Shaping a nanobody to fit a bacterial chemotaxis protein

The target is a bacterial chemotaxis protein, or possibly one domain of it: MVTVDTAWTQQALDSLRVVRRKLYAIPESELGAMSLDDQVKYGDSLHQTGLAILKLEAAKLKGVNDQFKEKEEGLKDAAVRLESDASALADAVKIIRVISDGIKLVTNIVTLLR

The starting binder is a nanobody: EVQLVESGGGLVQAGESLRLSCAASGSLAGANVVGWYRQPPGKQREGVAAILPGNVKLYAESVKGRFAISKANAKNTVYLQMNSLRPEDTAVYYCKVDLMFDEYWGQGTQVTVSS

Predicted structure:
């Protein structure tokens, strides 16, 4: 069956794209003024968010395995919460730290994709 | 689980160089971030240098031009070359490795720079 029920995957994608936009919206001048630790968190978070988006886009085309399917609602919940938490903040350092913490749960589930 | 062991610390005079090594018990090929941190006496631990995905290297402003981070995946080792050392560089230096799910820290190696 080619039709794959990936509605929760699509919701996760939509939320992660918002998260990526929040990271890209941080001015380079503000980034440069941050501690090394926060600049590292920014770079890692951007990488992890981009990787998750890429893998989920591929999963929409190819379908998902049973292990991922079991976790799909949890992935959506994690991504939606991450978007909500990041969107509630205006301070760039706080945004980076919230995303850095929350993206780990997302990547844990995304690693189930081949 | 990955264990990290730092070495290469010691007592040196201002202006001298040291090279720190961080040997990992497992593969570093999957690491997202590797880095060096330091804790000066009586102060909070601070970042010194890091390698991000894409081999992007970052340095704290205080060490730019003097320190160089590198990684040898074949040896599962991260290095920190420290040149032109100053008394302010005195600290316990820690290696950190971020894998996808976990971060790992070494036990630290003391670097003392006398004037």

The site is helical and has two parts. One runs from target L36 to Q48, with hydrophobic L36 and V40 among polar residues that include acidic D37 and D44. The other comprises target K104, T107, N108 and T111. Binder V33, L52, P53 and L58 rest on the first part, where framework Y37 hydrogen-bonds to target D37, and CDR3 reaches the second. Numbering is sequential along each chain and follows no antibody scheme.

All structures and binding outcomes here are computed, not measured. Each trial changes the current lead, the best binder so far.

Trial 1 makes K96Y at the base of CDR3, where the lysine has no lasting contact with the target. Judged against the starting design, it confers diminished predicted binding. The variant cannot be placed on the target with confidence, and the contacts do not explain why.

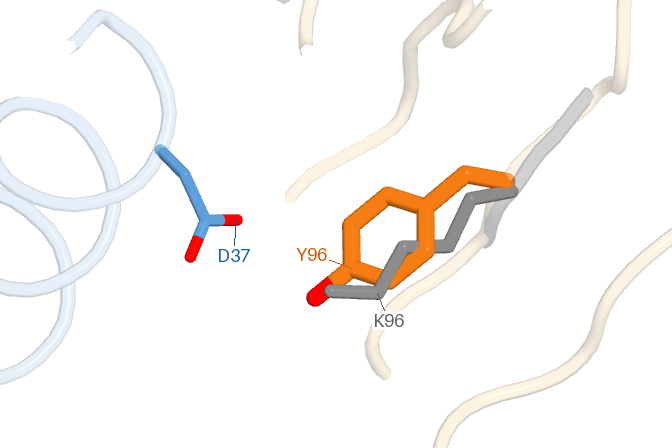
K96Y is laid onto the earlier pose near target D37, with the old side chain gray, the new one orange and target residues blue. Only one of the repeated predictions is pictured each time, with dashes for its possible hydrogen bonds; the description keeps to bonds found in a majority of the models.

Trial 2 combines M100L and F101T in CDR3. The methionine grazes target T111, and the phenylalanine lies against target T107, N108 and T111. With both introduced, computed affinity falls. No reliable pose emerges, so the loss cannot be traced to either side chain.

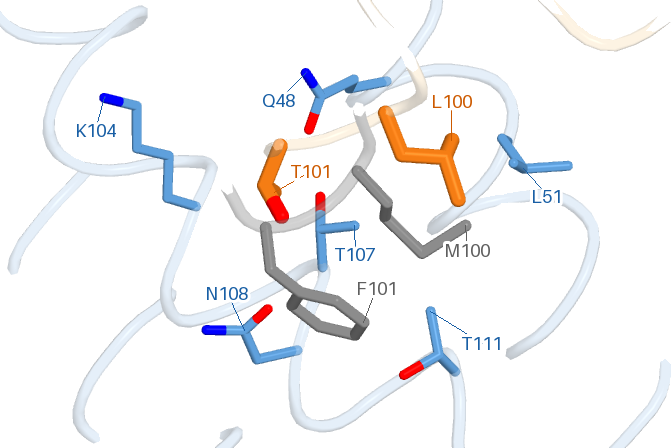
M100L and F101T are shown with target Q48, K104, T107, N108 and T111.

Trial 3 pairs L52I with K96G. Binder L52, in CDR2, covers target V40 and G43, while K96 makes no steady contact. Modeling suggests that the pair loosens binding. The pose is uncertain. Isoleucine branches nearer the backbone and may fit this surface less well, though glycine could also unsettle CDR3.

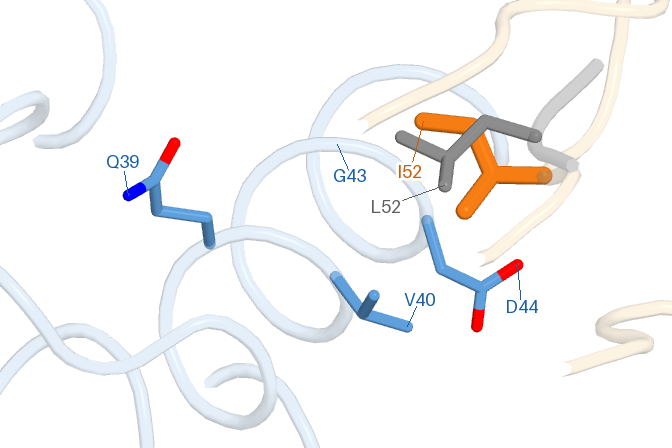
L52I is shown with target Q39, V40, G43 and D44.

Trial 4 makes L58V, shortening a CDR2 leucine that sits against target L36, Q39 and V40. Incorporating it is expected to reduce affinity. There is no dependable pose to inspect, but valine plausibly lacks the reach to cover this largely hydrophobic patch.

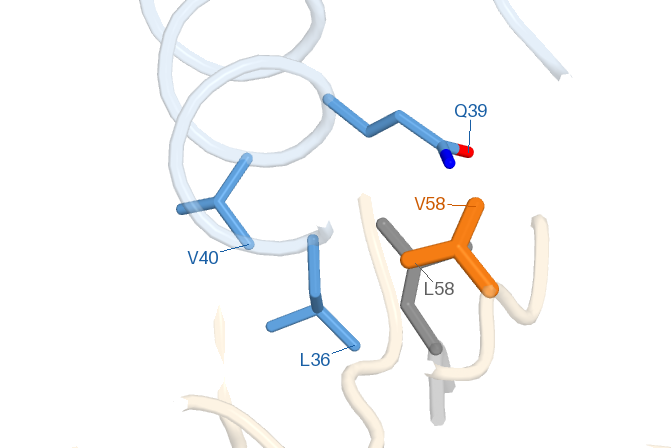
L58V is shown with target L36, Q39 and V40.

Trial 5 introduces N32Q in CDR1 and Y59I in CDR2. The asparagine brushes target D44, H47 and Q48, and the tyrosine just reaches target L36. Against the current lead, the pair confers weaker predicted binding. Its placement is unresolved, and such light original contacts offer little explanation.

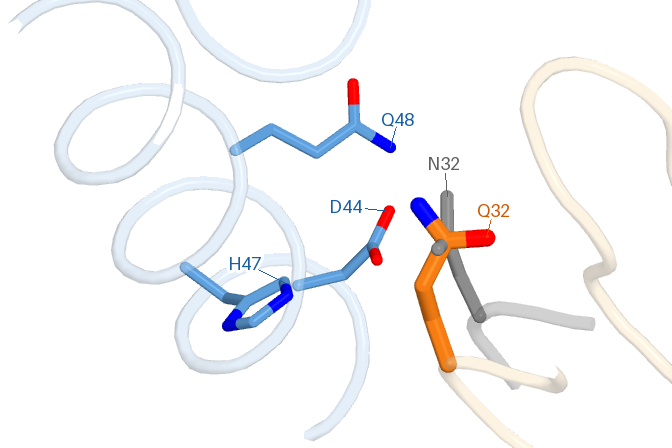
N32Q is shown with target D44, H47 and Q48.

Trial 6 makes N32D and F101Y, altering the asparagine near target D44 and the ring on target T107, N108 and T111. With these introduced, modeled affinity drops, and no trustworthy pose results. An added negative charge near target D44 may be unfavorable, but its effect cannot be separated from the tyrosine's.

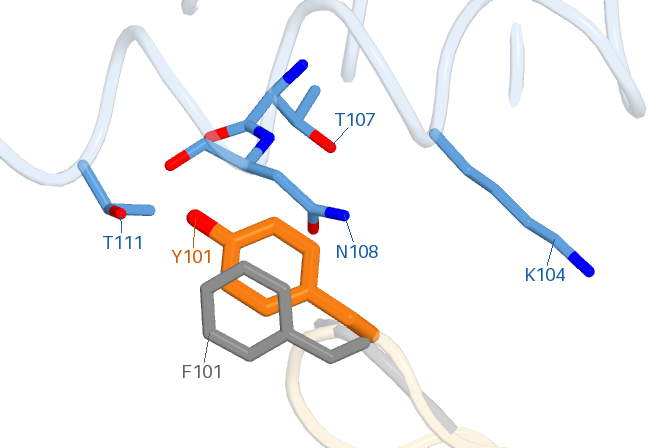
F101Y is laid onto the earlier pose beside target K104, T107, N108 and T111.

Trial 7 combines D98K and F101T. Binder D98 sits close to the like-charged target D44, and F101 rests on target T107, N108 and T111. The modeled complex suggests much tighter binding, and this variant becomes the current lead.

Binder K98 now lies against target D44 and forms a salt bridge with it. Binder T101 meets target K104 and T107 and hydrogen-bonds to N108, as suits a small hydroxyl side chain on a polar surface. Turning repulsion into attraction is a likely reason for the gain, although neither change is tested alone.

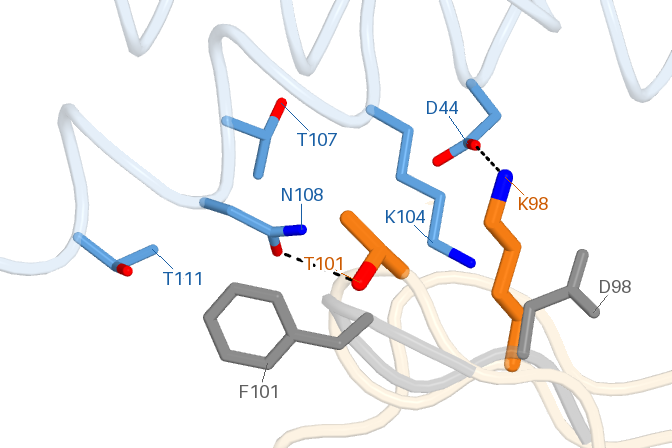
D98K and F101T are shown with target D44, K104, T107, N108 and T111.

Trial 8 makes L58W and T101Q. In this lead the leucine touches target L36 and Q39, while the threonine engages target K104, T107 and N108. Incorporating both is predicted to reduce affinity sharply. No pose is convincing. Tryptophan may be too bulky for its patch, and glutamine too long to keep the threonine's hydrogen bond.

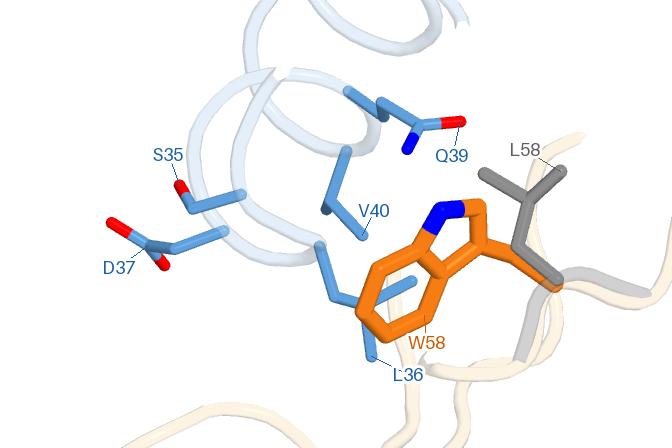
L58W is laid onto the earlier pose near target L36, D37, Q39 and V40.

Trial 9 makes P53A in CDR2, where proline leans on target H47. Judged against the current lead, it confers improved predicted binding and is carried forward. Alanine keeps the H47 contact, while binder L52 regains target G43 and binder L58 regains target V40. Binder K98 stops packing against target D44 but retains the salt bridge. Removing proline's backbone constraint may let CDR2 settle better on the helix.

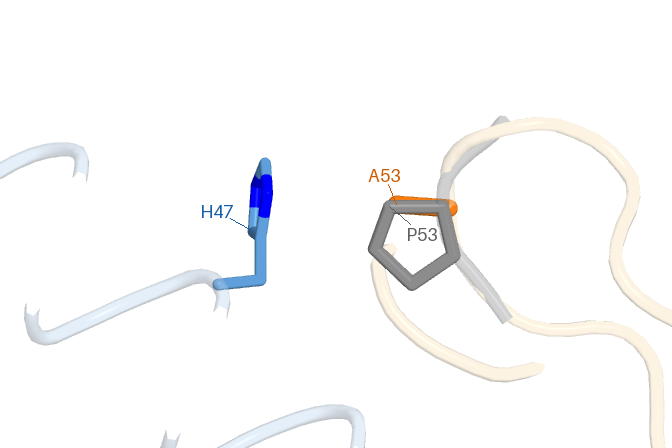
P53A is shown with target H47.

Trial 10 makes L28I at a CDR1 position with no persistent target contact. With it introduced, computed affinity holds about steady, and the lead keeps its leucine. Isoleucine also stays clear of the target, which probably explains the indifference.

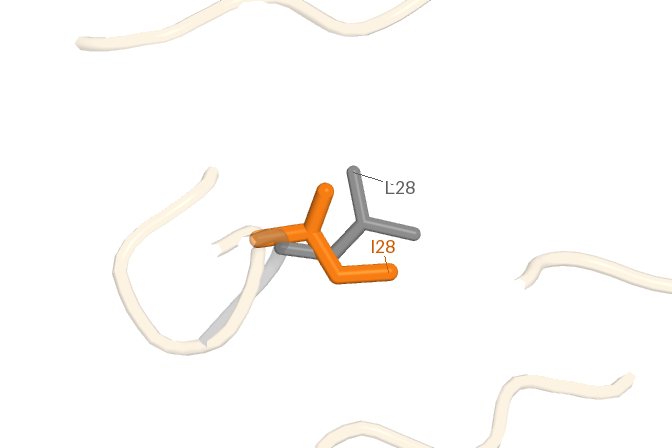
L28I is shown with no target residue close enough to draw.

Trial 11 combines L52I and L58T. Binder L52 covers target V40 and G43, and binder L58 spans target L36, Q39 and V40. The modeled complex suggests that the pair loosens binding greatly.

Isoleucine keeps the same partners, while threonine hydrogen-bonds to target Q39 but loses V40. Elsewhere, binder N32 gains packing and a hydrogen bond with target H47, and binder K98 presses on target D44 again. However, binder Y37 loses its bond to target D37, and binder V33 and A53 leave target D44 and H47, respectively. The new polar contacts apparently do not pay for the disturbed fit.

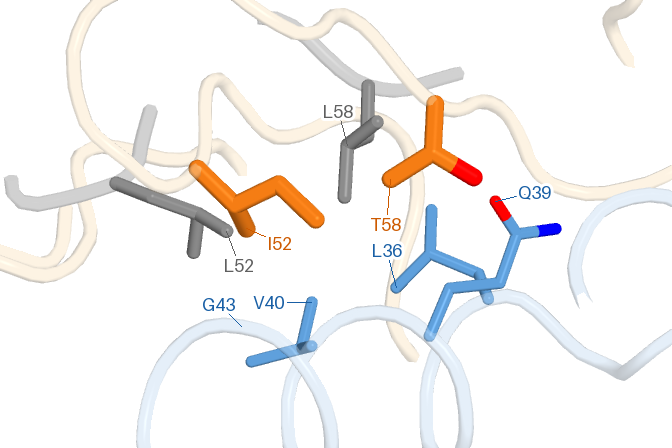
L52I and L58T are shown with target L36, Q39, V40 and G43.

Trial 12 makes K98R and M100L. The lysine forms the salt bridge with target D44, and the methionine now has a backbone hydrogen bond with target Q48. Incorporating the pair is expected to reduce affinity substantially. Arginine keeps the bridge and lies against D44, but also comes near the positive target K104, while leucine only skims Q48. Either the repulsion or the lost hydrogen bond could contribute.

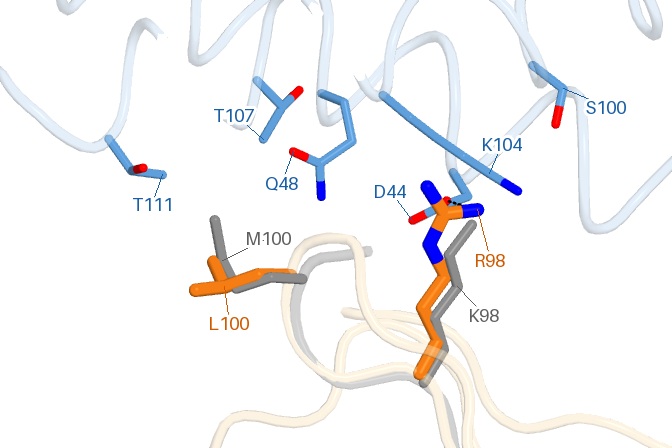
K98R and M100L are shown with target D44, Q48, K104, T107 and T111.

Trial 13 pairs L58V with T101M. The leucine covers target L36, Q39 and V40, and the threonine touches target K104 and T107 and bonds to N108. Against the current lead, the pair confers far weaker predicted binding.

Valine falls short of V40, and methionine keeps the packing without the hydrogen bond. The bonds from binder Y37 to target D37 and binder M100 to target Q48 also disappear. Extra packing by binder N32 and K98 seems insufficient to offset these losses.

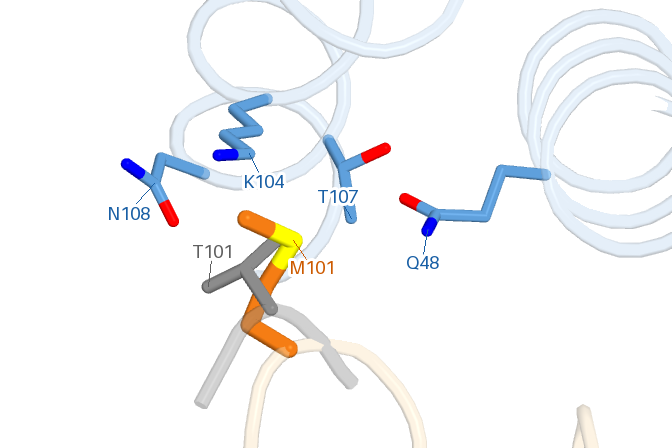
T101M is shown with target Q48, K104, T107 and N108.

Trial 14 makes L52W, replacing the leucine over target V40 and G43. With it introduced, predicted affinity falls steeply. The binder has no well-defined placement. Glycine leaves some room on a helix surface, but probably too little here for an indole ring.

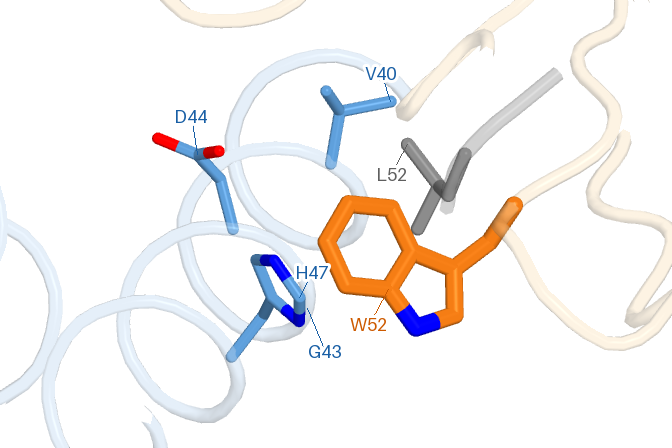
L52W is shown with target V40, G43, D44 and H47.

Trial 15 combines V33M and Y59F. The CDR1 valine sits against target V40 and D44, and the tyrosine grazes target L36. The modeled complex suggests much looser binding. Methionine retains V40 but loses D44, and binder M100 loses its backbone bond with target Q48. Phenylalanine still grazes L36. The longer residue at 33 may disturb the fit, though the trial does not isolate it.

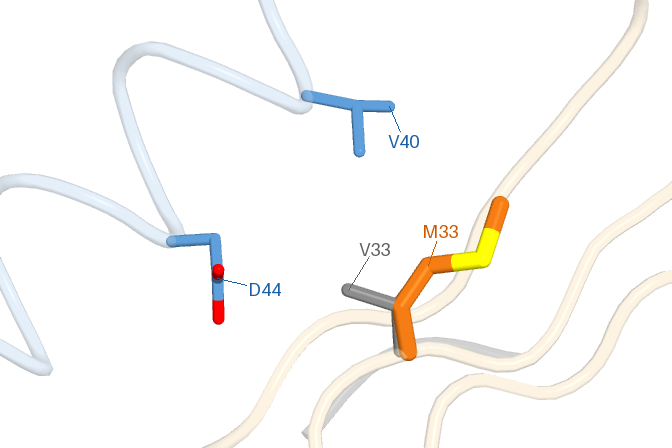
V33M is shown with target V40 and D44.

Trial 16 makes Y59W and T101Q, replacing the tyrosine beside target L36 and the threonine on target K104, T107 and N108. Incorporating both is predicted to reduce affinity greatly. Tryptophan still only brushes L36, while glutamine keeps K104 but loses T107 and the bond to N108. This suggests that length matters at 101 as well as polarity, although tryptophan may share the cost.

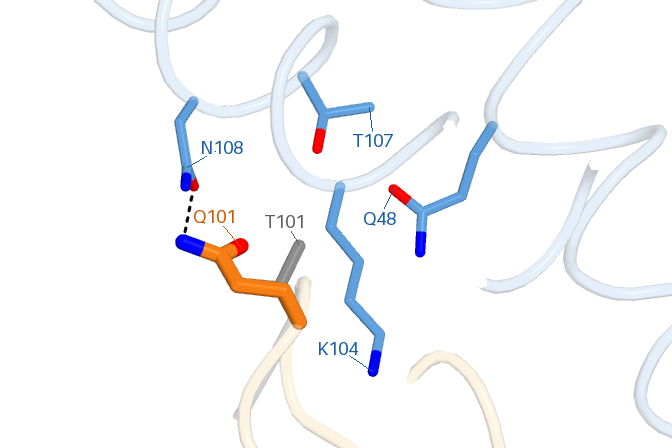
T101Q is shown with target Q48, K104, T107 and N108.

Trial 17 combines K96Y and M100L. The lysine has no stable target contact, and the methionine makes its backbone hydrogen bond with target Q48. Judged against the current lead, the pair confers improved predicted binding and is kept.

Tyrosine makes no steady contact either, and leucine preserves the backbone bond, so the contacts do not explain the gain. K96Y fares worse alone in trial 1, as do the pairs containing M100L in trials 2 and 12. The worth of a change appears to depend on the sequence around it.

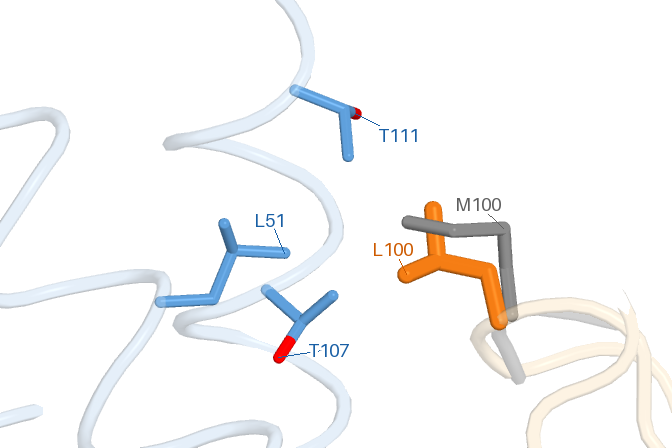
M100L is shown with target L51, T107 and T111.

The best design overall carries P53A, K96Y, D98K, M100L and F101T, and is predicted, with a confident interface, to bind far better than the start: EVQLVESGGGLVQAGESLRLSCAASGSLAGANVVGWYRQPPGKQREGVAAILAGNVKLYAESVKGRFAISKANAKNTVYLQMNSLRPEDTAVYYCYVKLLTDEYWGQGTQVTVSS

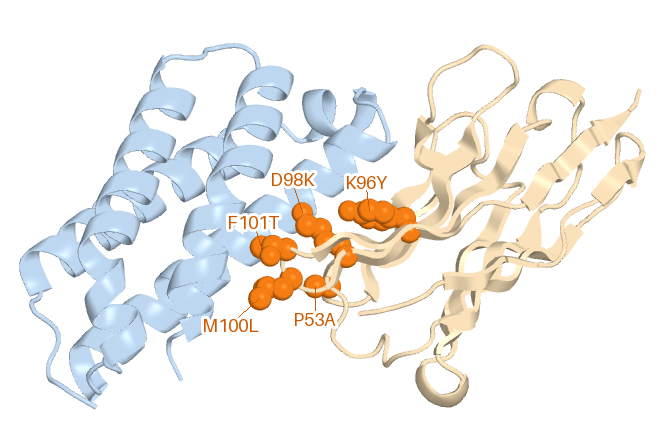
The whole final complex is shown with the target pale blue, the binder pale orange and the side chains that differ from the start as orange spheres.

The predictions favor a binder that covers the patch around target V40 with moderately sized hydrophobic residues: valine at 33 and leucines at 52 and 58, with alanine at 53 against target H47. Around these they favor matched polar partners. Binder K98 pairs with target D44, and a small hydroxyl side chain, binder T101, bonds to target N108. Binder N32 and Y37 hydrogen-bond to target D44 and D37, respectively, and binder L100 keeps a backbone bond with target Q48. Binder Y96 and L100 are supported only together, in this final context.

The predictions disfavor shortening binder 58 or putting tryptophan at 52. Less certainly, because the changes come in pairs, they also argue against acidic residues near target D44, arginine at binder 98, bulk at 58, and longer side chains at 33 or 101.